Researcher: The target is glucosyl-3-phosphoglycerate phosphatase from Pandoraea: MDLILLRHPPPDVAPGVCYGQTDLPVDAAKFDVTVAAMRQKLVTLLDGRRPLAIHSSPLQRARDAAQSIAASLGMPVTEDARLSEMHFGEWEMQAWNTIDRDQLDAWANDVTGFSPPGGESAHDVASRMAAWAKAVLATTKDSARDVHVAVTHAGPMRLHAAAALGMPPTACLSWALDFGAVCALRVSNDGQACLLRWNG

The starting nanobody, numbered sequentially, is: EVQLVESGGGLVQPGRSLTLSCAASGFTKYFAFTGWYRQAPGKQRELVAAILNGRTYYADSVKGRFTISRDNAKNSIYLQMNSLRPEDTALYYCAARFVPSYDDDYWGQGTQVTVSS

Modelled complex:
């Protein structure tokens, strides 16, 4: 089974602000340009296959892109909260350089397990992405041909790919991932994956 | 705001040395990844050198000639480039990834390095 993951268009927010699950909009012009490129890249990667489903994070920056793509394929969108960006809790909508130093140091001492106050850890995100991917794999009937598409966020994409490839979570930080980028994993029945495409 | 500003590019003769600097407006000690990329005309952007979790990486084409370093007291990242070759000619970019976010890449606007006689 192939999982095709797309990163949403750039949200309308100042650079260097932590936004997580804050439900930010996308500027209409940036949305149109980015989603048009996403559709082209997705169609090429599908290579004539029709997805079994198009999934989306419930956050508008991802959901709205998924709806536009799905409309062009004549398909509905299935929203799933497990595809949401990491929740940064009390850090959300603060500039990264203004966040409390003691909390950043606590995070630096436990980069996988630390949660911002009221938020999620990297481990939590990886766990909910793995649960989503397992549920999707359970619906697969033709593992050689079946494809699922999800519009989601950079954090979930990076952390899921690292976990699926059997790598430490921090390994994904060496991988660039642009807004509107397309990634693909081929997932075996035991949940192990091959990387087919990254940052396309 | 996290901003990255490169400096130190220029025109140099083959075999000479050049040091690139990247000034960060944020605290570089919280950058889990810092790196230098380059893009020659008509080519894709490539990773040249990086620091990830305290370990260094170098592309094979620059190994032994280039050295990446970070000075957290100055919030700066450096690329020492020795024994420069014409094929090192490119626009050089500083990049950082801030581990708590996992979602955003930060890039500078780039500094040009030209190696020719």
């Amino acid at each position: 089974m192939d999982l095709i993951l797309l990163r949403h268009p750039p949200p309308d927010v100042a650079p260097g602000v932590c936004y997580g699950q804050t439900d930010l909009p996308v500027d209409a012009a940036k949305f149109d340009v980015t989603v048009a490129a996403m559709r082209q890249k997705l169609v090429t990667l599908l290579d004539g296959r029709r997805p079994l489903a198009i999934h989306s994070s419930p956050l508008q920056r991802a959901r709205d892109a998924a709806q536009s793509i799905a409309a062009s394929l004549g398909m509905p969108v299935t929203e799933d909260a497990r595809l949401s960006e990491m929740h940064f809790g009390e850090w959300e909508m603060q500039a990264w350089n203004t966040i409390d130093r003691d909390q950043l140091d606590a995070w630096a001492n436990d980069v996988t397990g630390f949660s911002p106050p009221g938020g999620e850890s990297a481990h939590d995100v990886a766990s909910r992405m793995a649960a989503w991917a397992k549920a999707v794999l359970a619906t697969t009937k033709d593992s050689a041909r079946d494809v699922h598409v999800a519009v989601t966020h950079a954090g979930p994409m990076r952390l899921h790919a690292a976990a699926a490839l059997g790598m430490p979570p921090t390994a994904c930080l060496s991988w660039a991932l642009d807004f509107g980028a397309v990634c693909a994993l081929r997932v075996s029945n035991d949940g192990q994956a091959c990387l087919l495409r990254w940052n396309g | 705001e996290v901003q990255l500003v490169e400096s130190g590019g220029g025109l140099v003769q083959p075999g000479r040395s050049l040091t690139l600097s990247c000034a960060a407006s944020g605290f570089t000690k919280y950058f889990a990844f810092t790196g230098w990329y380059r893009q020659a005309p008509g080519k894709q952007r490539e990773l040249v050198a990086a620091i990830l979790n305290g370990r260094t990486y170098y592309a094979d084409s620059v190994k032994g000639r280039f050295t990446i370093s970070r000075d957290n007291a100055k919030n700066s990242i450096y690329l020492q480039m020795n024994s420069l070759r014409p094929e090192d000619t490119a626009l050089y970019y500083c990049a950082a990834r801030f581990v708590p976010s996992y979602d955003d890449d930060y890039w500078g606007q780039g500094t040009q390095v030209t190696v020719s006689s």

Modeller: All structures and binding effects here are computed predictions, not measurements.

Researcher: Binder Pro100 rests against target Trp91, Trp96 and Trp107, and Ser101 against Trp96. Does P100D/S101G enhance binding?

Modeller: No, predicted binding is diminished, and no reliable pose emerges. Putting a charge among tryptophans while loosening the CDR3 loop may be costly.

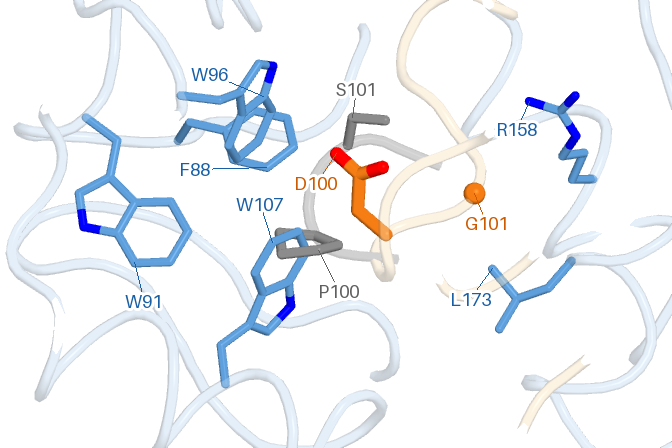
P100D/S101G near target Trp91, Trp96 and Trp107, with old side chains gray, new ones orange and target residues blue. These views use one predicted model apiece and draw its polar contacts as dashes; the text follows the consensus of the predictions, so the two can differ.

Researcher: Binder Lys29 pairs with target Asp105, Pro100 meets the tryptophans, Asp103 contacts Arg7 and Glu85, and Tyr106 hydrogen-bonds to Trp96. Which way does affinity move with K29N/P100W/D103I/Y106E?

Modeller: Downward, in the prediction. The pose is uncertain, though replacing several polar contacts together is a plausible cause.

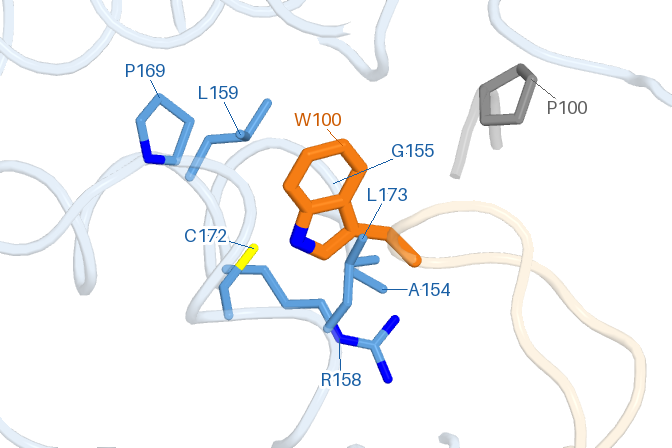
P100W, overlaid on the parent's pose, near target Arg158, Leu159 and Leu173.

Researcher: Binder Asn53 hydrogen-bonds to target Thr170, Ser101 touches Trp96, and Asp103 and Asp104 engage Arg7. How does N53G/S101P/D103E/D104E compare with the parent?

Modeller: Its predicted affinity falls short. Binder Gly53 makes no lasting contact, the other replacements only graze the target, and Val99 and Tyr102 leave target Leu173. The longer acids may fit poorly near target Arg7.

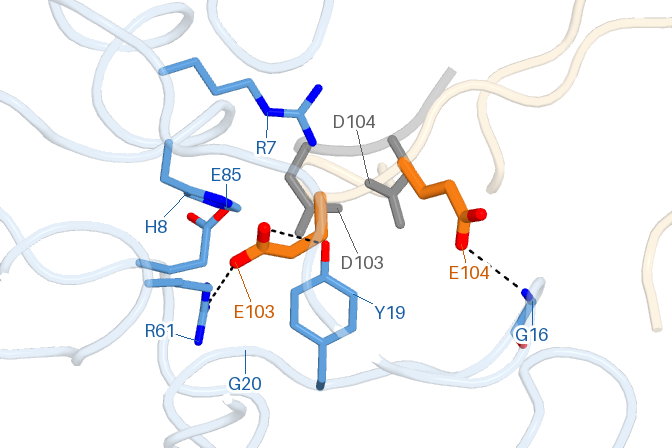
D103E/D104E near target Arg7, Tyr19 and Glu85.

Researcher: Binder Tyr30 hydrogen-bonds to target Asp105 and Arg97 to Leu173's backbone, while Ser101 touches Trp96 and Tyr102 sits against Leu159 and Cys172. Does Y30H/R97F/S101T/Y102F enhance binding?

Modeller: No, modelled binding is greatly diminished. Without a dependable pose, lost hydrogen bonds are only a possible explanation.

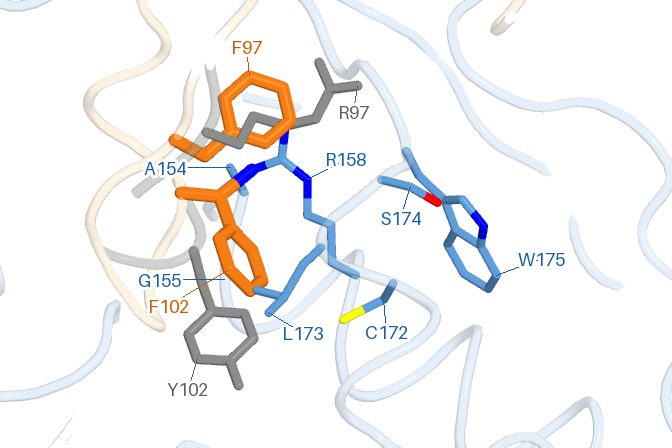
R97F/Y102F near target Arg158, Cys172 and Leu173.

Researcher: Binder Lys29 pairs with target Asp105, Phe98 touches Trp96, and Val99 and Tyr102 both contact Leu173. Where does K29F/F98G/V99P/Y102F take affinity?

Modeller: Downward, as computed, with no trustworthy pose. Adjacent glycine and proline might reshape CDR3, and phenylalanine cannot keep the lysine's salt bridge.

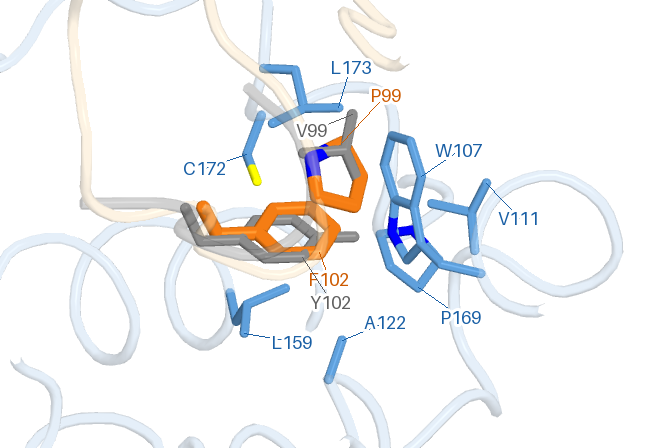
V99P/Y102F near target Trp107, Val111 and Leu173.

Researcher: Binder Tyr102 occupies a pocket lined by target Met86, Ala122, Leu159, Cys172 and Leu173. Binder Asp104 forms a salt bridge with target Arg7 and a hydrogen bond with Tyr19. How does Y102F/D104E compare?

Modeller: It falls short of the parent in predicted affinity. Binder Phe102 keeps the pocket and adds target Val111, but Glu104 loses both polar bonds. That suggests the longer acid is the problem.

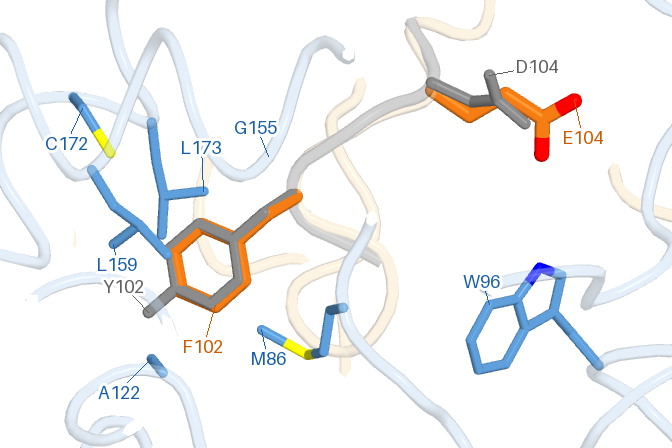
Y102F/D104E with target Met86, Ala122 and Leu159.

Researcher: Binder Lys29 pairs with target Asp105, Thr34 has no stable contact, Pro100 meets the tryptophans and Tyr102 fills the pocket. Is binding enhanced by K29E/T34M/P100F/Y102F?

Modeller: Yes, predicted binding is enhanced, and this becomes the parent. Binder Glu29 pairs with target Arg101, Phe100 lies against Trp96, Leu104 and Trp107, Phe102 holds the pocket, and Met34 stays off the interface. Phenylalanine probably suits these nonpolar surfaces, though no single replacement can take the credit.

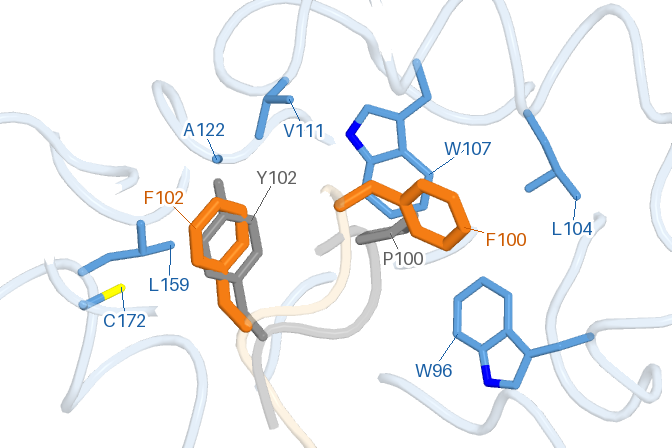
P100F/Y102F near target Trp96, Leu104, Trp107 and Leu159.

Researcher: Binder Arg97 bonds to target Leu173's backbone, Val99 now touches Ala108, Phe102 fills the pocket and Asp103 sits near Glu85. Which way does affinity move with R97A/V99W/F102M/D103Q?

Modeller: Downward, by prediction. Binder Trp99 reaches target Trp107 and Gln103 bonds to the backbone around Tyr19, but Ala97 loses the hydrogen bond and Met102 gives up much of the pocket. Those losses seem to outweigh the gains.

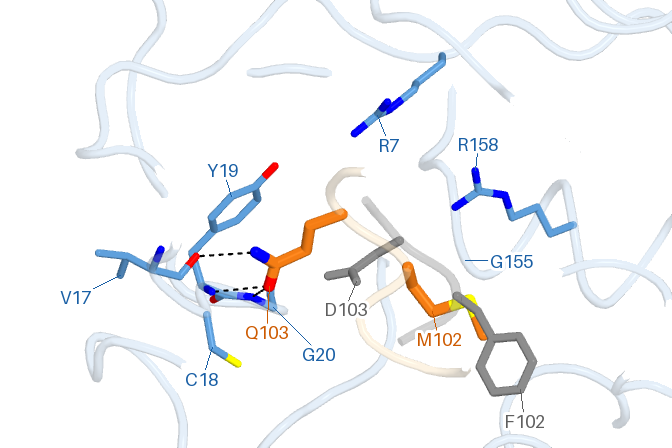
F102M/D103Q near target Arg7, Tyr19 and Gly155.

Researcher: Binder Phe100 lies against target Trp96, Leu104 and Trp107, while Asp104 here only brushes Tyr19 and Arg158. How does F100P/D104E compare with the parent?

Modeller: Its computed affinity falls short. Binder Pro100 keeps the same neighbours and Glu104 remains loosely engaged, so the contacts explain little. Proline may simply cover less surface.

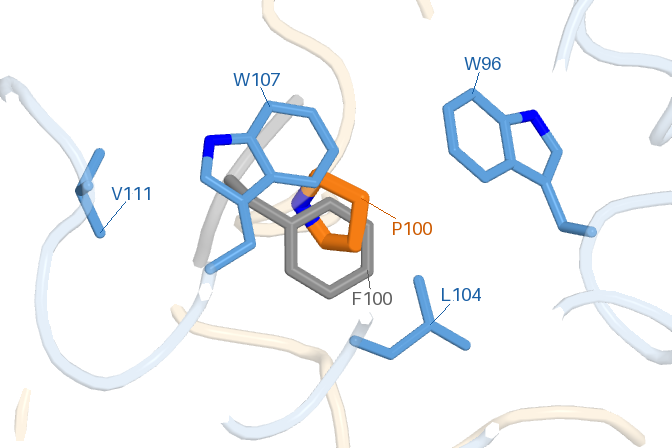
F100P near target Trp96, Leu104 and Trp107.

Researcher: Binder Val99 touches target Ala108, beside Phe100 on the tryptophan patch. Does V99T/F100M enhance binding?

Modeller: No, predicted binding is sharply diminished. Binder Thr99 reaches target Trp107, but Met100 leaves the patch and only skims Met86, Val111 and Leu173. A flexible chain may hold this surface less well than a ring.

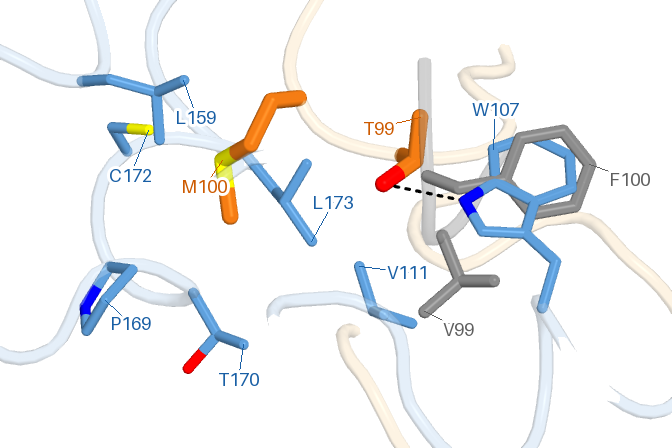
V99T/F100M near target Trp107, Val111 and Leu173, with the parent overlaid on the new pose.

Researcher: Binder Phe33, Arg97 and Phe102 all contact target Leu173, and Tyr106 grazes Gly16 and Trp96. Where does affinity go with F33Y/R97L/F102R/Y106F?

Modeller: Steeply downward in the prediction, with no credible pose. Burying arginine in the nonpolar pocket is one likely penalty.

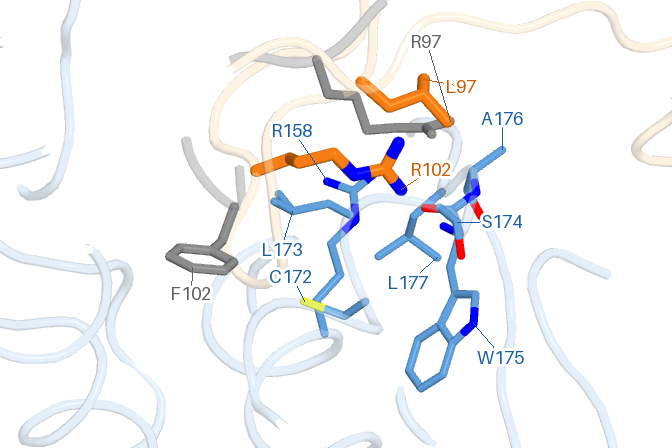
R97L/F102R, overlaid on the parent's pose, near target Arg158, Cys172 and Leu173.

Researcher: Binder Phe27 and Phe98 touch target Trp96, Glu29 pairs with Arg101, and Phe33 covers Leu173 and Ser174. How does F27D/E29A/F33Q/F98R compare?

Modeller: It falls far short of the parent in modelled affinity and cannot be placed reliably. Trading aromatic rings for polar groups probably sacrifices packing, and alanine cannot form the salt bridge.

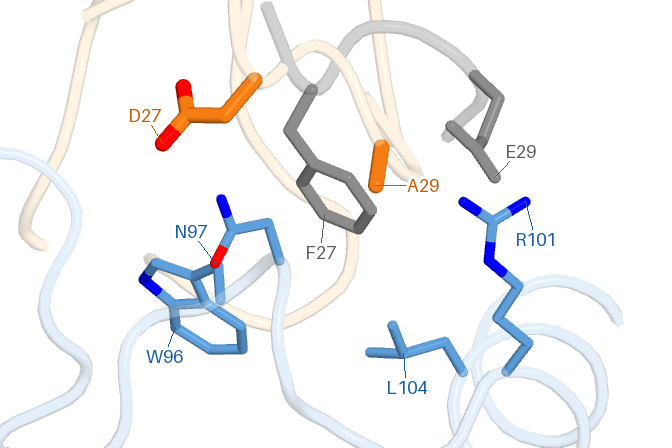
F27D/E29A near target Trp96, Asn97 and Arg101.

Researcher: Binder Phe31 has no stable target contact. Binder Asp103 bonds through its backbone to target Arg7 and touches Phe88, close to the like-charged Glu85. Does F31I/D103S enhance binding?

Modeller: Yes, predicted binding is enhanced, and both replacements carry forward. Binder Ser103 keeps the backbone bond and hydrogen-bonds to target Glu85, while Ile31 stays off the interface. Relieved repulsion may help, but so might an indirect effect of F31I.

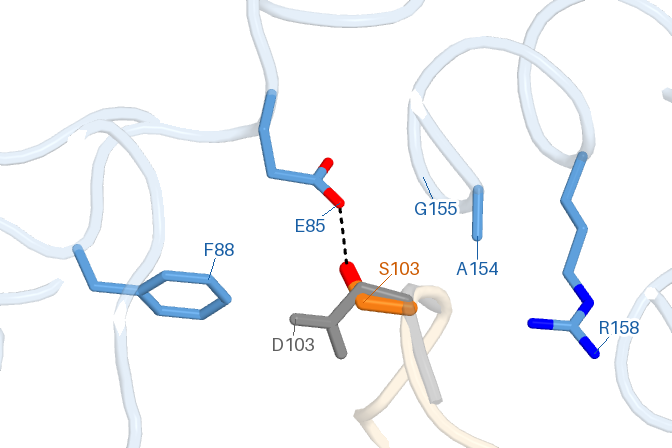
D103S near target Glu85, Phe88 and Arg158.

Researcher: Binder Phe27 lies against target Trp96, Asn97 and Arg101, and Phe98 against Trp96. Which direction does affinity move with F27Y/F98I?

Modeller: Far downward, as modelled. Binder Tyr27 adds hydrogen bonds to the backbone of target Trp96 and Asn97, but Ile98 leaves Trp96, and binder Glu29 and Tyr30 lose packing against target Arg101. The new bonds apparently cannot compensate.

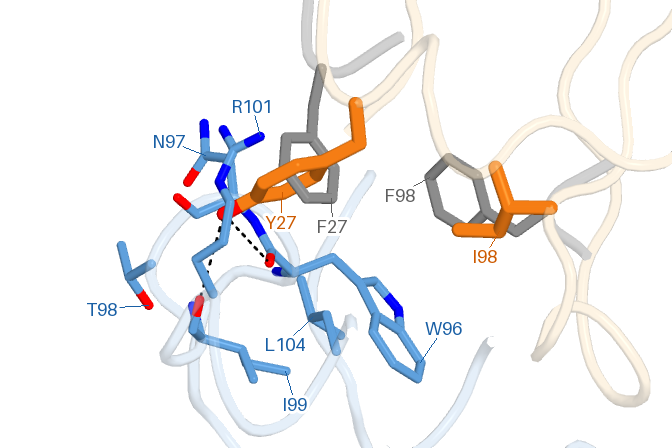
F27Y/F98I near target Trp96, Asn97 and Arg101.

Researcher: Binder Leu52 touches target Leu173, and Ser103 bonds to Arg7 and Glu85. How does L52I/S103D compare with the parent?

Modeller: It outperforms the parent in predicted affinity and replaces it. Binder Ile52 keeps target Leu173, and Asp103 bonds through its backbone to Arg7 and Arg158, although it again sits near Glu85. Repulsion there therefore seems tolerable, and either replacement could explain the gain.

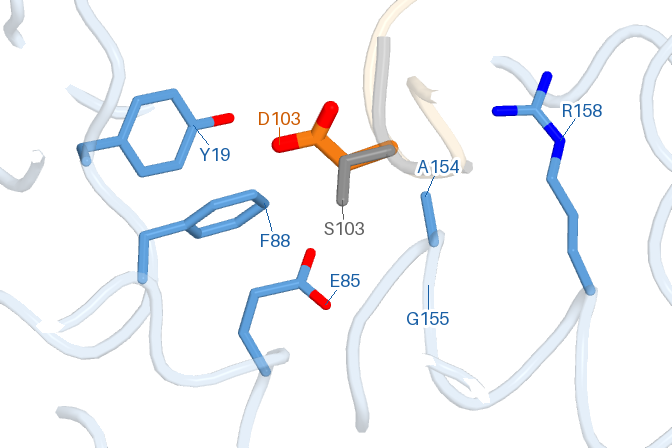
S103D near target Tyr19, Glu85 and Arg158.

Researcher: Binder Val99 touches target Ala108, Phe100 covers the tryptophan patch, and Asp103 and Asp104 both engage Arg7 again. Does V99S/F100P/D103S/D104E enhance binding?

Modeller: No, computed binding is greatly diminished. Binder Ser99 scarcely contacts the target and Pro100 loses target Trp96 and Leu104. Binder Ser103 and Glu104 find other hydrogen bonds but release target Arg7. Both the lost packing and the lost salt bridge may contribute.

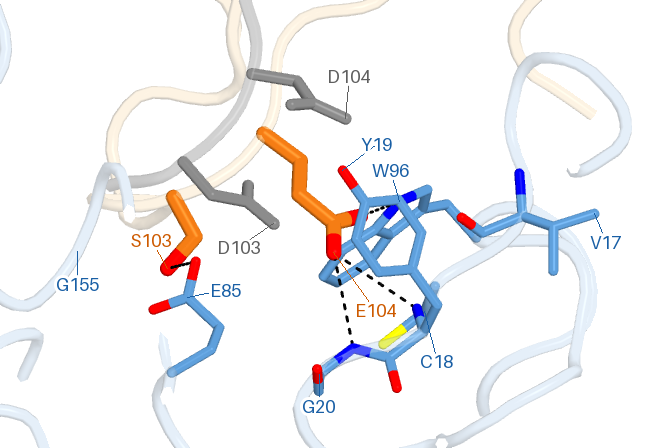
D103S/D104E near target Tyr19, Glu85 and Trp96.

Researcher: Binder Tyr30 hydrogen-bonds to target Asp105, and Phe100 covers the patch. The binder's own Asp104 and Asp105 pair with target Arg7 and Arg158, respectively. Where does Y30F/F100L/D104N/D105I take affinity?

Modeller: Sharply downward, by prediction, and the pose is unresolved. Removing the acids that face those arginines is a plausible cause.

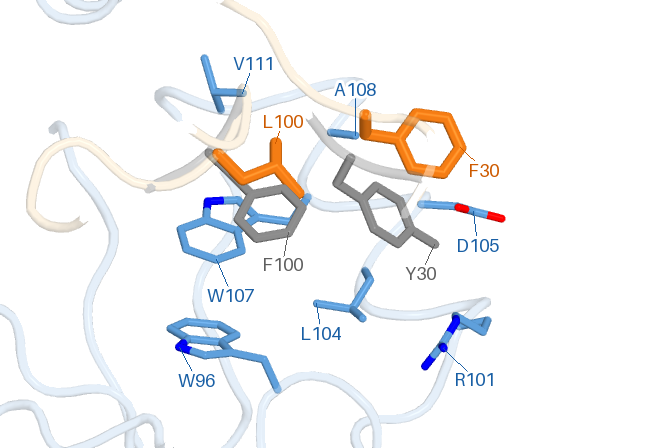
Y30F/F100L, overlaid on the parent's pose, near target Trp96, Asp105 and Trp107.

Researcher: Which design is best overall?

Modeller: The one carrying K29E/F31I/T34M/L52I/P100F/Y102F. Its predicted binding is far better than the starting design's, with moderate confidence in the interface: EVQLVESGGGLVQPGRSLTLSCAASGFTEYIAFMGWYRQAPGKQRELVAAIINGRTYYADSVKGRFTISRDNAKNSIYLQMNSLRPEDTALYYCAARFVFSFDDDYWGQGTQVTVSS

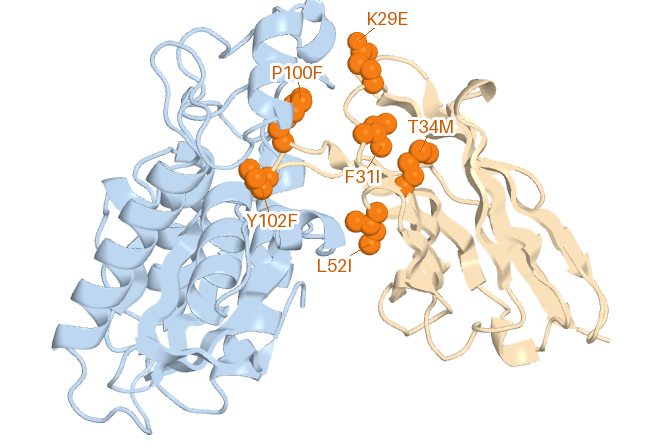
The final complex, with the target pale blue, the binder pale orange and side chains that differ from the start as orange spheres.

Researcher: What does this target want from a binder?

Modeller: The predictions favor a CDR3 that combines aromatic rings with short acids. Binder Phe100 covers target Trp96, Leu104 and Trp107, Phe102 fills the pocket around Leu159, and binder Asp104 and Asp105 pair with target Arg7 and Arg158. Binder position 103 accepts aspartate or serine, with its backbone bonded to target Arg7.

Around that core, they favor binder Phe27, Glu29 and Tyr30 beside target Arg101, with binder Phe33, Ile52 and Arg97 against target Leu173. They disfavor variants with glutamate at binder position 104, charge at 100 or 102, or no aromatic ring at 98, as well as those that remove Phe100. Because the replacements come in groups, each of these preferences remains an inference.